User: The target is a YfiR family protein from Sphingomonadaceae.

Target sequence: MARYFFTRSVIGLALALTLPQQTVSAQSTQLETKVKAAFLPKFAAYVNWPPGALGAADDPIRLCIIGRNNFGQNLDEAAASERIGQHVVEVSRLKSVADAGGCHIAFLGGSATESATAMLDALKGQPILTVTDARFGNDRGIVHFVLKDGRVRFHIDDALAAANNLGISARLLSLAVSVRQRGRA

Starting minibinder sequence: MEELLEELRREMERYLRRYGVDPLRIALIWSAFLDELEKRGLEKLTPEEVRRIFREFMEEVKERYRRRR

Folding the sequences together gives this model.
């Protein structure tokens, strides 16, 4: 018993002391952000929007950033290269979810005055694809960015999409690391 | 380096869209390229090395889509 106990403790302690410390460098965080920025404006093409939600055929799709984020110009550049039918993607940076009327995609980072949970609650039932990020908290919108094995992935809450009157394409669902399924009608 | 990566992203996007590649798949391919840079240590690479790695990466991707004829 004592020998088994010491062997486990010594091995565990020695390995912990010799493990490389994984520090997230500015370059690693920057690349992560570039990947998220490449995905974010594309999501709109994989959503079945309610009739009239996208307006006229050439009205912009509005991608709103609310609260904390680290996208910088990466998102603006990725959005500028995007076309979804005749819709261009327009990026807006908002201080409050109260200004989110007209958003189609809303990235919800939370803030000192509005938690991501409060933002999600305020937008529930509206035809808005809510996006959250494990970097800023554990609250999950319809899309929730995570790192899985050092790579940008995402979870999808299809039940929340249904509550917001949105359909999610099978193609987008197939890319999720997990899907919370919508209930039967 | 920032401008170079954006230039390469636009180039990948433009090329793969001409071949009818799904936009989400283009984002995945872009993610795979950035992973390759990260594995090599982006901070150790010159712009010329990044361009070379991109060309080699894109040759493999192009070969995959040439067979779709």
């Amino acid at each position: 018993m004592a020998r088994y106990f010491f062997t486990r403790s010594v091995i565990g302690l020695a390995l912990a002391l010799t493990l490389p410390q994984q520090t997230v460098s500015a370059q690693s965080t920057q690349l992560e952000t570039k990947v998220k920025a490449a995905f974010l404006p594309k999501f709109a093409a994989y959503v079945n929007w309610p009739p009239g939600a996208l307006g006229a055929a050439d009205d912009p799709i509005r991608l709103c950033i609310i609260g904390r984020n680290n996208f910088g110009q990466n998102l603006d550049e990725a959005a500028a290269s995007e076309r979804i039918g005749q819709h261009v993607v327009e990026v807006s940076r908002l201080k409050s979810v109260a200004d989110a009327g007209g958003c189609h995609i809303a990235f919800l980072g939370g803030s000192a005055t509005e938690s991501a949970t409060a933002m999600l609650d305020a937008l529930k039932g509206q035809p808005i694809l809510t996006v959250t990020d494990a970097r800023f908290g554990n609250d999950r919108g319809i899309v929730h960015f995570v790192l899985k094995d050092g790579r940008v992935r995402f979870h999808i809450d299809d039940a929340l999409a249904a509550a917001n009157n949105l359909g999610i394409s099978a193609r987008l669902l197939s890319l999720a690391v997990s899907v919370r399924q919508r209930g039967r009608a | 380096m920032e401008e170079l990566l954006e230039e390469l992203r636009r180039e990948m996007e433009r090329y793969l869209r001409r071949y009818g590649v799904d936009p989400l798949r283009i984002a995945l391919i872009w993610s795979a390229f950035l992973d390759e840079l990260e594995k090599r240590g982006l901070e150790k690479l010159t712009p010329e090395e990044v361009r070379r790695i991109f060309r080699e990466f894109m040759e493999e991707v192009k070969e995959r889509y040439r067979r779709r004829r």

Expert: All structures and outcomes here come from computational prediction, so real binding may differ.

User: What does L4V/K44R do to the starting binder?

Expert: The modelled interface improves, and this design becomes the reference, the one that new swaps are made on and compared with. Binder position 4 is in the first helix and 44 is in a loop. Neither keeps a steady hold on the target before or after, so the contacts don't explain the gain.

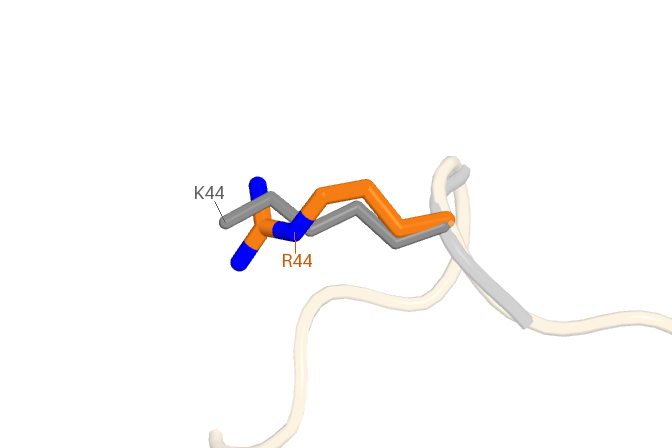
K44R, with the old side chain in gray and the new one in orange; target residues, blue in these close-ups, are too distant to appear. Here and below, any dashes link polar atoms that lie close in one sampled model; only those that persist from model to model count as bonds in the text.

User: And E2R/L24I?

Expert: The modelled interface deteriorates sharply, and the reference stays. Binder E2, in the first helix, forms a salt bridge with target K34, while L24, in the second, nestles against target F39, F43, Y46, L172 and L175. After the swaps, the binder cannot be placed reliably. Arginine could repel K34, and isoleucine branches closer to the backbone than leucine, but their effects can't be separated.

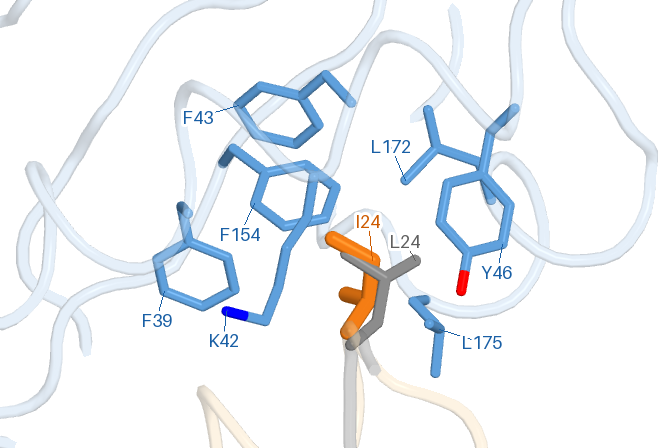
L24I among target F39, F43, Y46, L172 and L175.

User: How does L28A fare?

Expert: Predicted binding is much stronger, making this the new reference. Binder L28, in the second helix, rests against target F39. Alanine only grazes that ring, and the binder shifts position. A plausible reading is that the smaller side chain lets the helix settle better against the target.

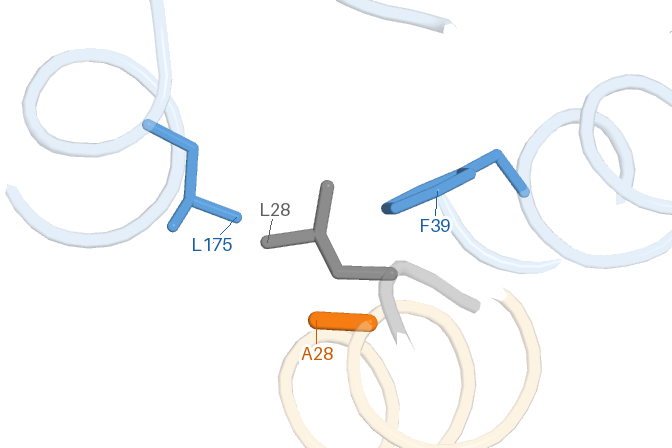
L28A beside target F39 and L175.

User: What about E13K/V61A?

Expert: Predicted binding is far weaker, so neither swap is kept. Binder E13, in the first helix, pairs with target K42, though it also lies near the negative target E82. V61, in the binder's third helix, has no lasting target contact. The new design has no dependable placement. Turning a salt bridge into two neighboring lysines is a possible cause, though alanine could also loosen the binder's fold.

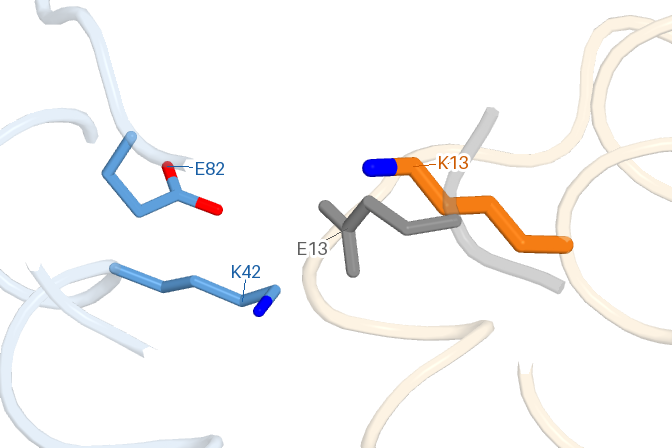
E13K near target K42 and E82.

User: What happens with L24I/W30R?

Expert: The modelled interface deteriorates severely, leaving the reference unchanged. Binder L24 fills the hydrophobic patch around target F39, F43 and Y46, and its backbone hydrogen-bonds to Y46. Binder W30, on the same helix, just brushes target K34 and A38. With both replaced, the prediction finds no convincing arrangement. Two designs containing L24I have now lost their placement, but each includes another swap.

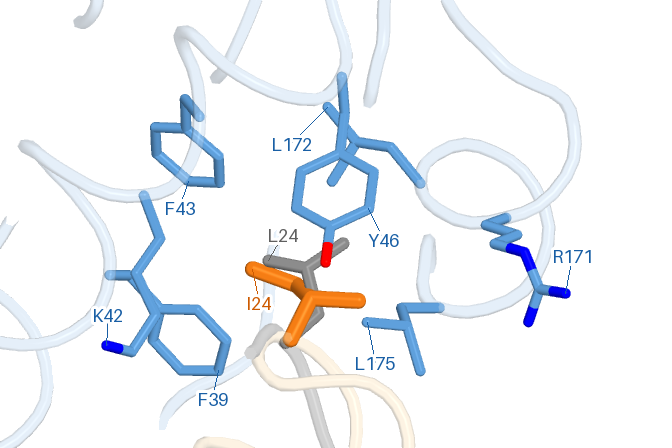
L24I with target F39, F43, Y46, R171, L172 and L175.

User: And L24I/A27I/W30R?

Expert: Predicted binding is stronger, and all three swaps enter the reference. Binder I24 keeps the backbone bond to target Y46 and most of leucine's neighbors, trading target L172 for K42. I27 lies against target A38, F39 and K42, as alanine does, while R30 stays at the margin.

The binder also shifts. Its R25 now hydrogen-bonds to target S174 and leans on L175, and its S31 bonds to the backbone of target V152. Binder L5 and E6 leave target K34 and E77, respectively, which ends a like-charge pairing of glutamates.

Only A27I separates this design from the previous one, so it makes the difference in this combination. Its extra hydrophobic bulk probably helps seat the helix.

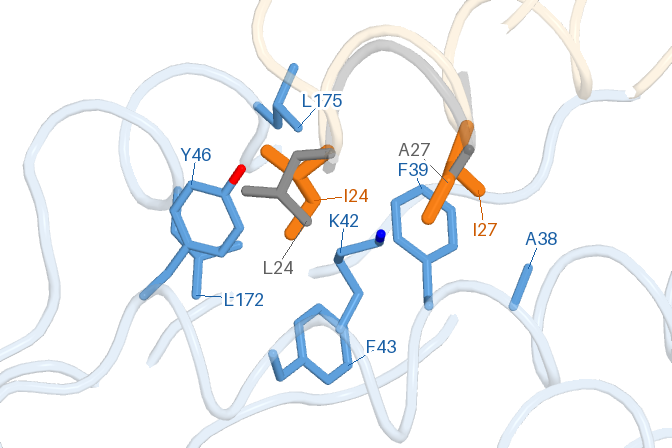
L24I and A27I against target A38, F39, K42, F43, Y46 and L175.

User: What does Y19I/E43G do?

Expert: The modelled interface is essentially unchanged, and the reference stands. Binder position 19, in the first helix, has no steady target partner as either residue. Loop position 43 only skims target Q27, with or without a side chain, so there seems to be little to lose.

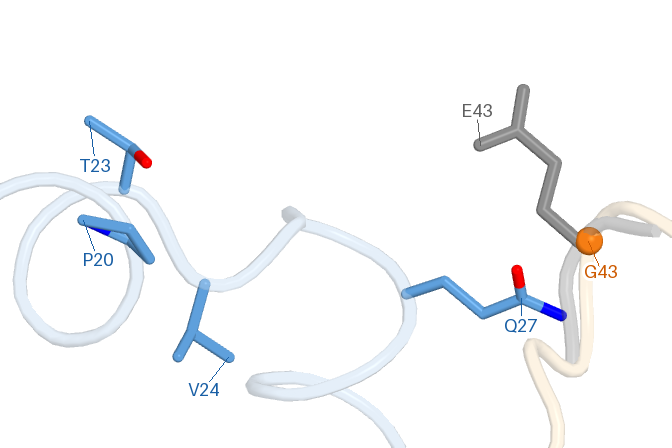
E43G near target P20, T23, V24 and Q27.

User: How about M1R/L42F?

Expert: Predicted binding stays about level, so the swaps are set aside. Binder M1 brushes target Q27, and arginine finds no regular partner. In the binder's loop, L42 rests on target Q27, whereas phenylalanine rests on target L31, and binder E43 moves against Q27. These contacts appear to be an even trade.

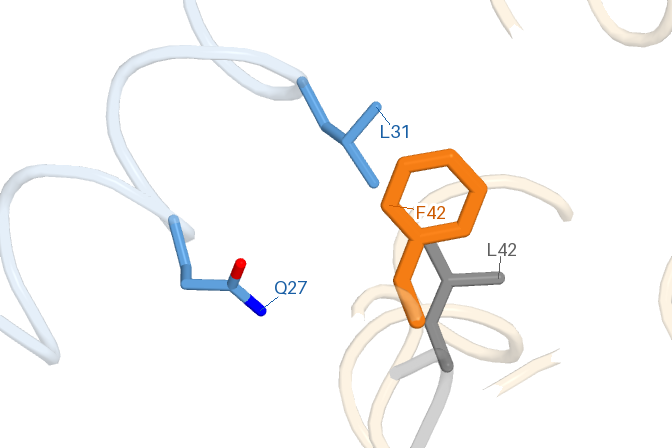
L42F beside target Q27 and L31.

User: What comes of P23I/L42T?

Expert: The modelled interface deteriorates greatly, and the reference holds. Binder position 23 still meets target K42, and position 42 still meets target Q27. The one contact lost is between binder I24 and target K42, which hardly explains so large a drop. Proline may help start the second helix, or threonine may offer the loop too little hydrophobic surface, but neither swap is tested alone.

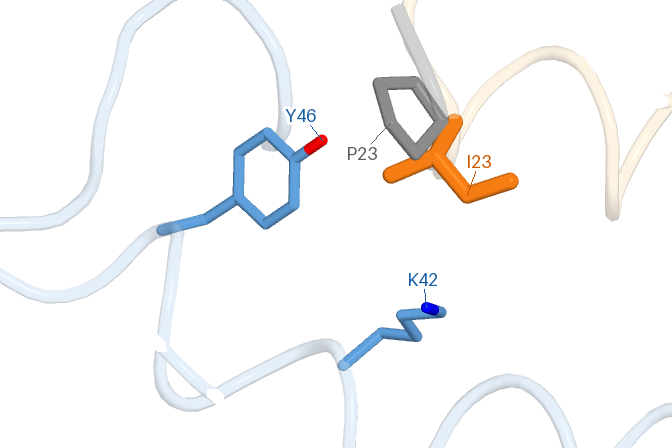
P23I next to target K42 and Y46.

User: And P23M/A32D/E38S, all in the second helix?

Expert: There is no appreciable change in predicted binding, so none is adopted. Binder M23 lies against target K42 as proline does, showing that proline isn't indispensable here. Binder D32 adds salt bridges with target R151 and R153 to alanine's simple contact with R151, and S38 hydrogen-bonds to target S28 where glutamate rests against it.

Elsewhere, binder A28 and L42 pick up target L175 and L31, respectively. One like-charge pairing, binder R17 with target K42, gives way to another, binder K39 with target R151. The new polar bonds bring no net benefit, perhaps because they compete with water.

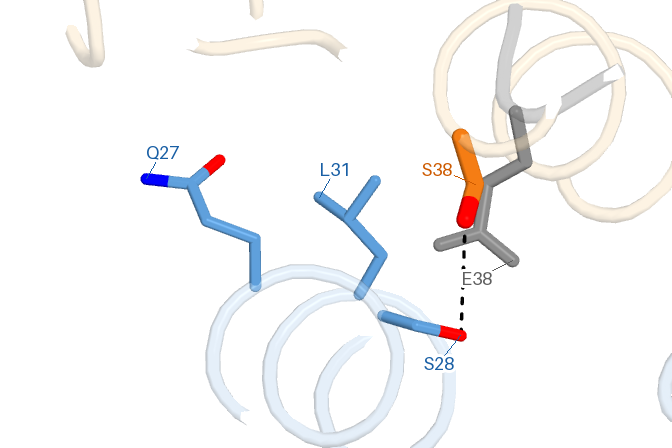
E38S near target Q27, S28 and L31.

User: What does E2W/A32W/L34V give?

Expert: The modelled interface comes out much the same, and the reference remains. Binder W2 gives up the salt bridge with target K34 and lies across target Q30, L31 and K34. Binder W32 keeps alanine's contact with target R151, and V34 keeps leucine's with target L31. The salt bridge seems replaceable in this setting, and position 32 evidently has room for a large ring.

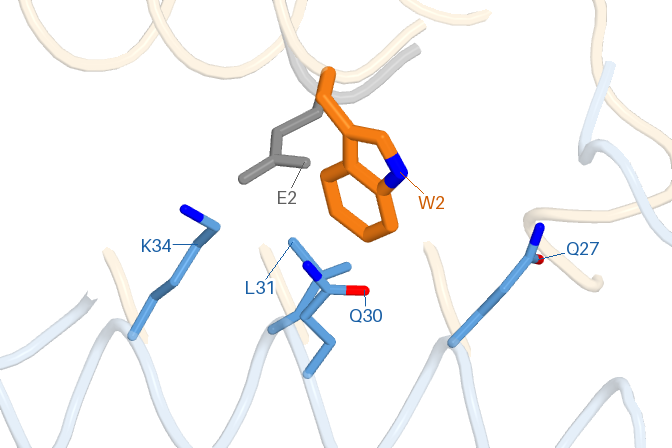
E2W beside target Q27, Q30, L31 and K34.

User: What about I27M/D35S/E38M?

Expert: Predicted binding becomes much weaker, and the swaps are dropped. Binder M27 touches target A38, F39 and K42, just as isoleucine does. At binder position 35, serine keeps aspartate's contact with target R151, loses G150 and bonds to the backbone of D149. Binder M38, like glutamate, meets target S28.

Binder A28, L34 and L42 gain hydrophobic contacts, but P23 and I24 lose target K42, and R25 loses its bond to target S174. Flexible methionine at 27 may seat that end of the helix less well, though any of the three swaps could contribute.

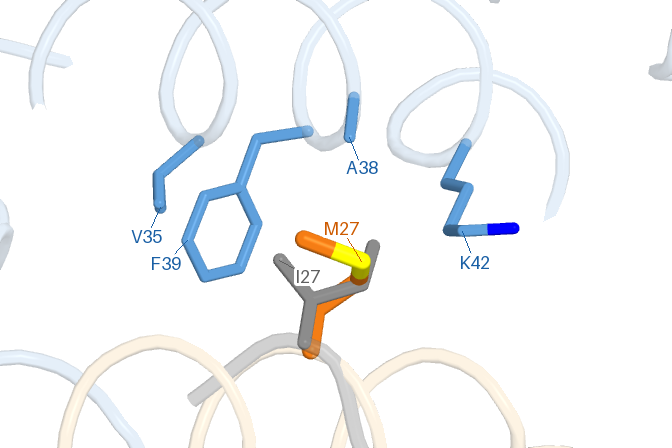
I27M against target V35, A38, F39 and K42.

User: How does D35A/E38L turn out?

Expert: The modelled interface improves, and this design takes over as the reference. Binder A35 keeps aspartate's contacts with target G150 and R151. Binder L38 keeps glutamate's contact with target S28 and also reaches L31. Leucine against leucine is a natural hydrophobic match, and alanine favors a helix while removing a negative charge near target D149. Either swap, or both, could account for the gain.

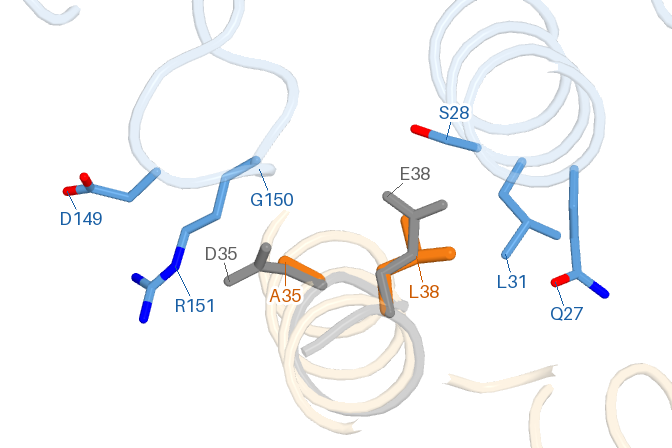
D35A and E38L with target S28, L31, D149, G150 and R151.

User: And A28V/A35H?

Expert: Predicted binding is weaker, so the reference keeps both alanines. Binder V28 presses against target F39 and L175, which alanine only grazes. Binder H35 retains target G150 and R151 and adds a hydrogen bond to the backbone of D149. The extra bulk may crowd the interface. That would fit the earlier gain from L28A, although histidine could share the blame.

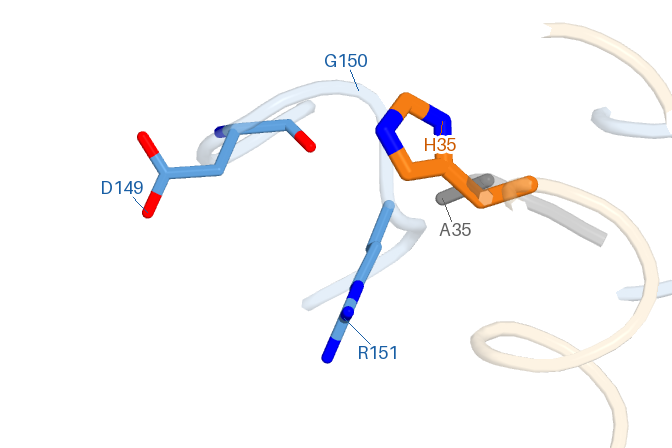
A35H beside target D149, G150 and R151.

User: What does E43A/I53T/E59R do?

Expert: The modelled interface holds about even, and nothing is carried forward. Binder E43 rests on target V24, whereas A43 uses its backbone to hydrogen-bond to target Q27. Binder positions 53 and 59, in the third helix, make no consistent target contact in either form. As with glycine earlier, position 43 seems to manage without its glutamate.

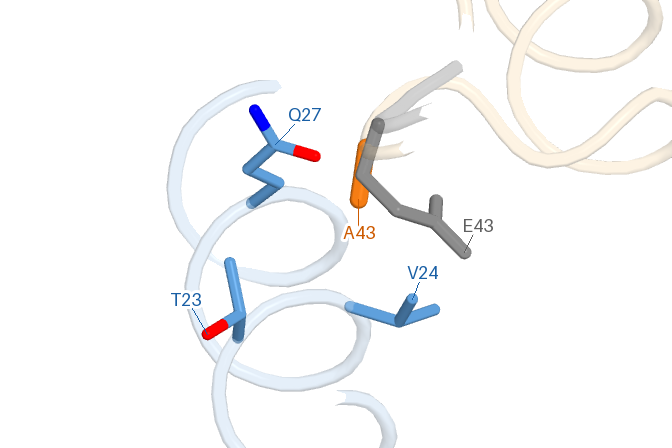
E43A near target T23, V24 and Q27.

User: What about Y19I/V61A?

Expert: Predicted binding hardly moves, and the reference is retained. Neither binder position engages the target steadily, before or after. Since V61A is tolerated here, E13K is the likelier cause of the earlier loss with E13K/V61A, though the reference has changed since then.

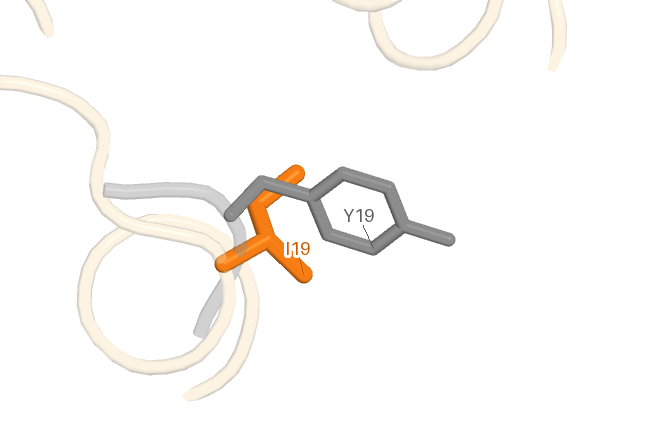
Y19I, with no target residue near enough to be drawn.

User: Which design is best overall, and what does this target want from a binder?

Expert: The best carries L4V/L24I/A27I/L28A/W30R/D35A/E38L/K44R. Its interface is modelled with confidence, and its predicted binding is much stronger than the starting binder's.

Final sequence: MEEVLEELRREMERYLRRYGVDPIRIIAIRSAFLAELLKRGLERLTPEEVRRIFREFMEEVKERYRRRR

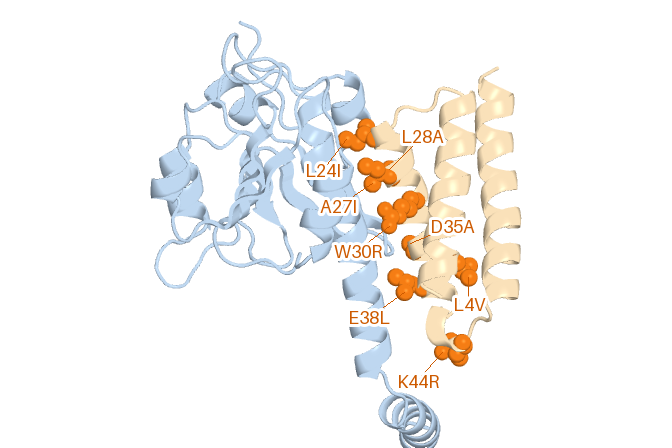
The final complex, with the target in pale blue, the binder in pale orange and side chains that differ from the start as orange spheres.

The predictions favor an interface carried by the binder's second helix. Hydrophobic side chains at binder positions 24 and 27 cover the patch formed by target A38, F39, F43, Y46 and L175, with isoleucine at 24 faring well only alongside isoleucine at 27. Position 28 does best small, as alanine. Farther along, the favored pairing is alanine at 35, against target G150 and R151, with leucine at 38, which joins binder L34 on target L31.

Polar contacts frame this core in the model. Binder D22 bonds to target Y46 and R171, R25 to target S174, and S31 to the backbone of target V152, though none of these binder residues is varied. Binder positions 19, 32 and 43 appear permissive.

The predictions argue against bulk at binder position 28 and, less certainly because the swaps come in groups, against lysine at 13, methionine at 27, histidine at 35 and the P23I/L42T pair. They favor a well-seated helix over simply adding salt bridges or hydrogen bonds at its edges.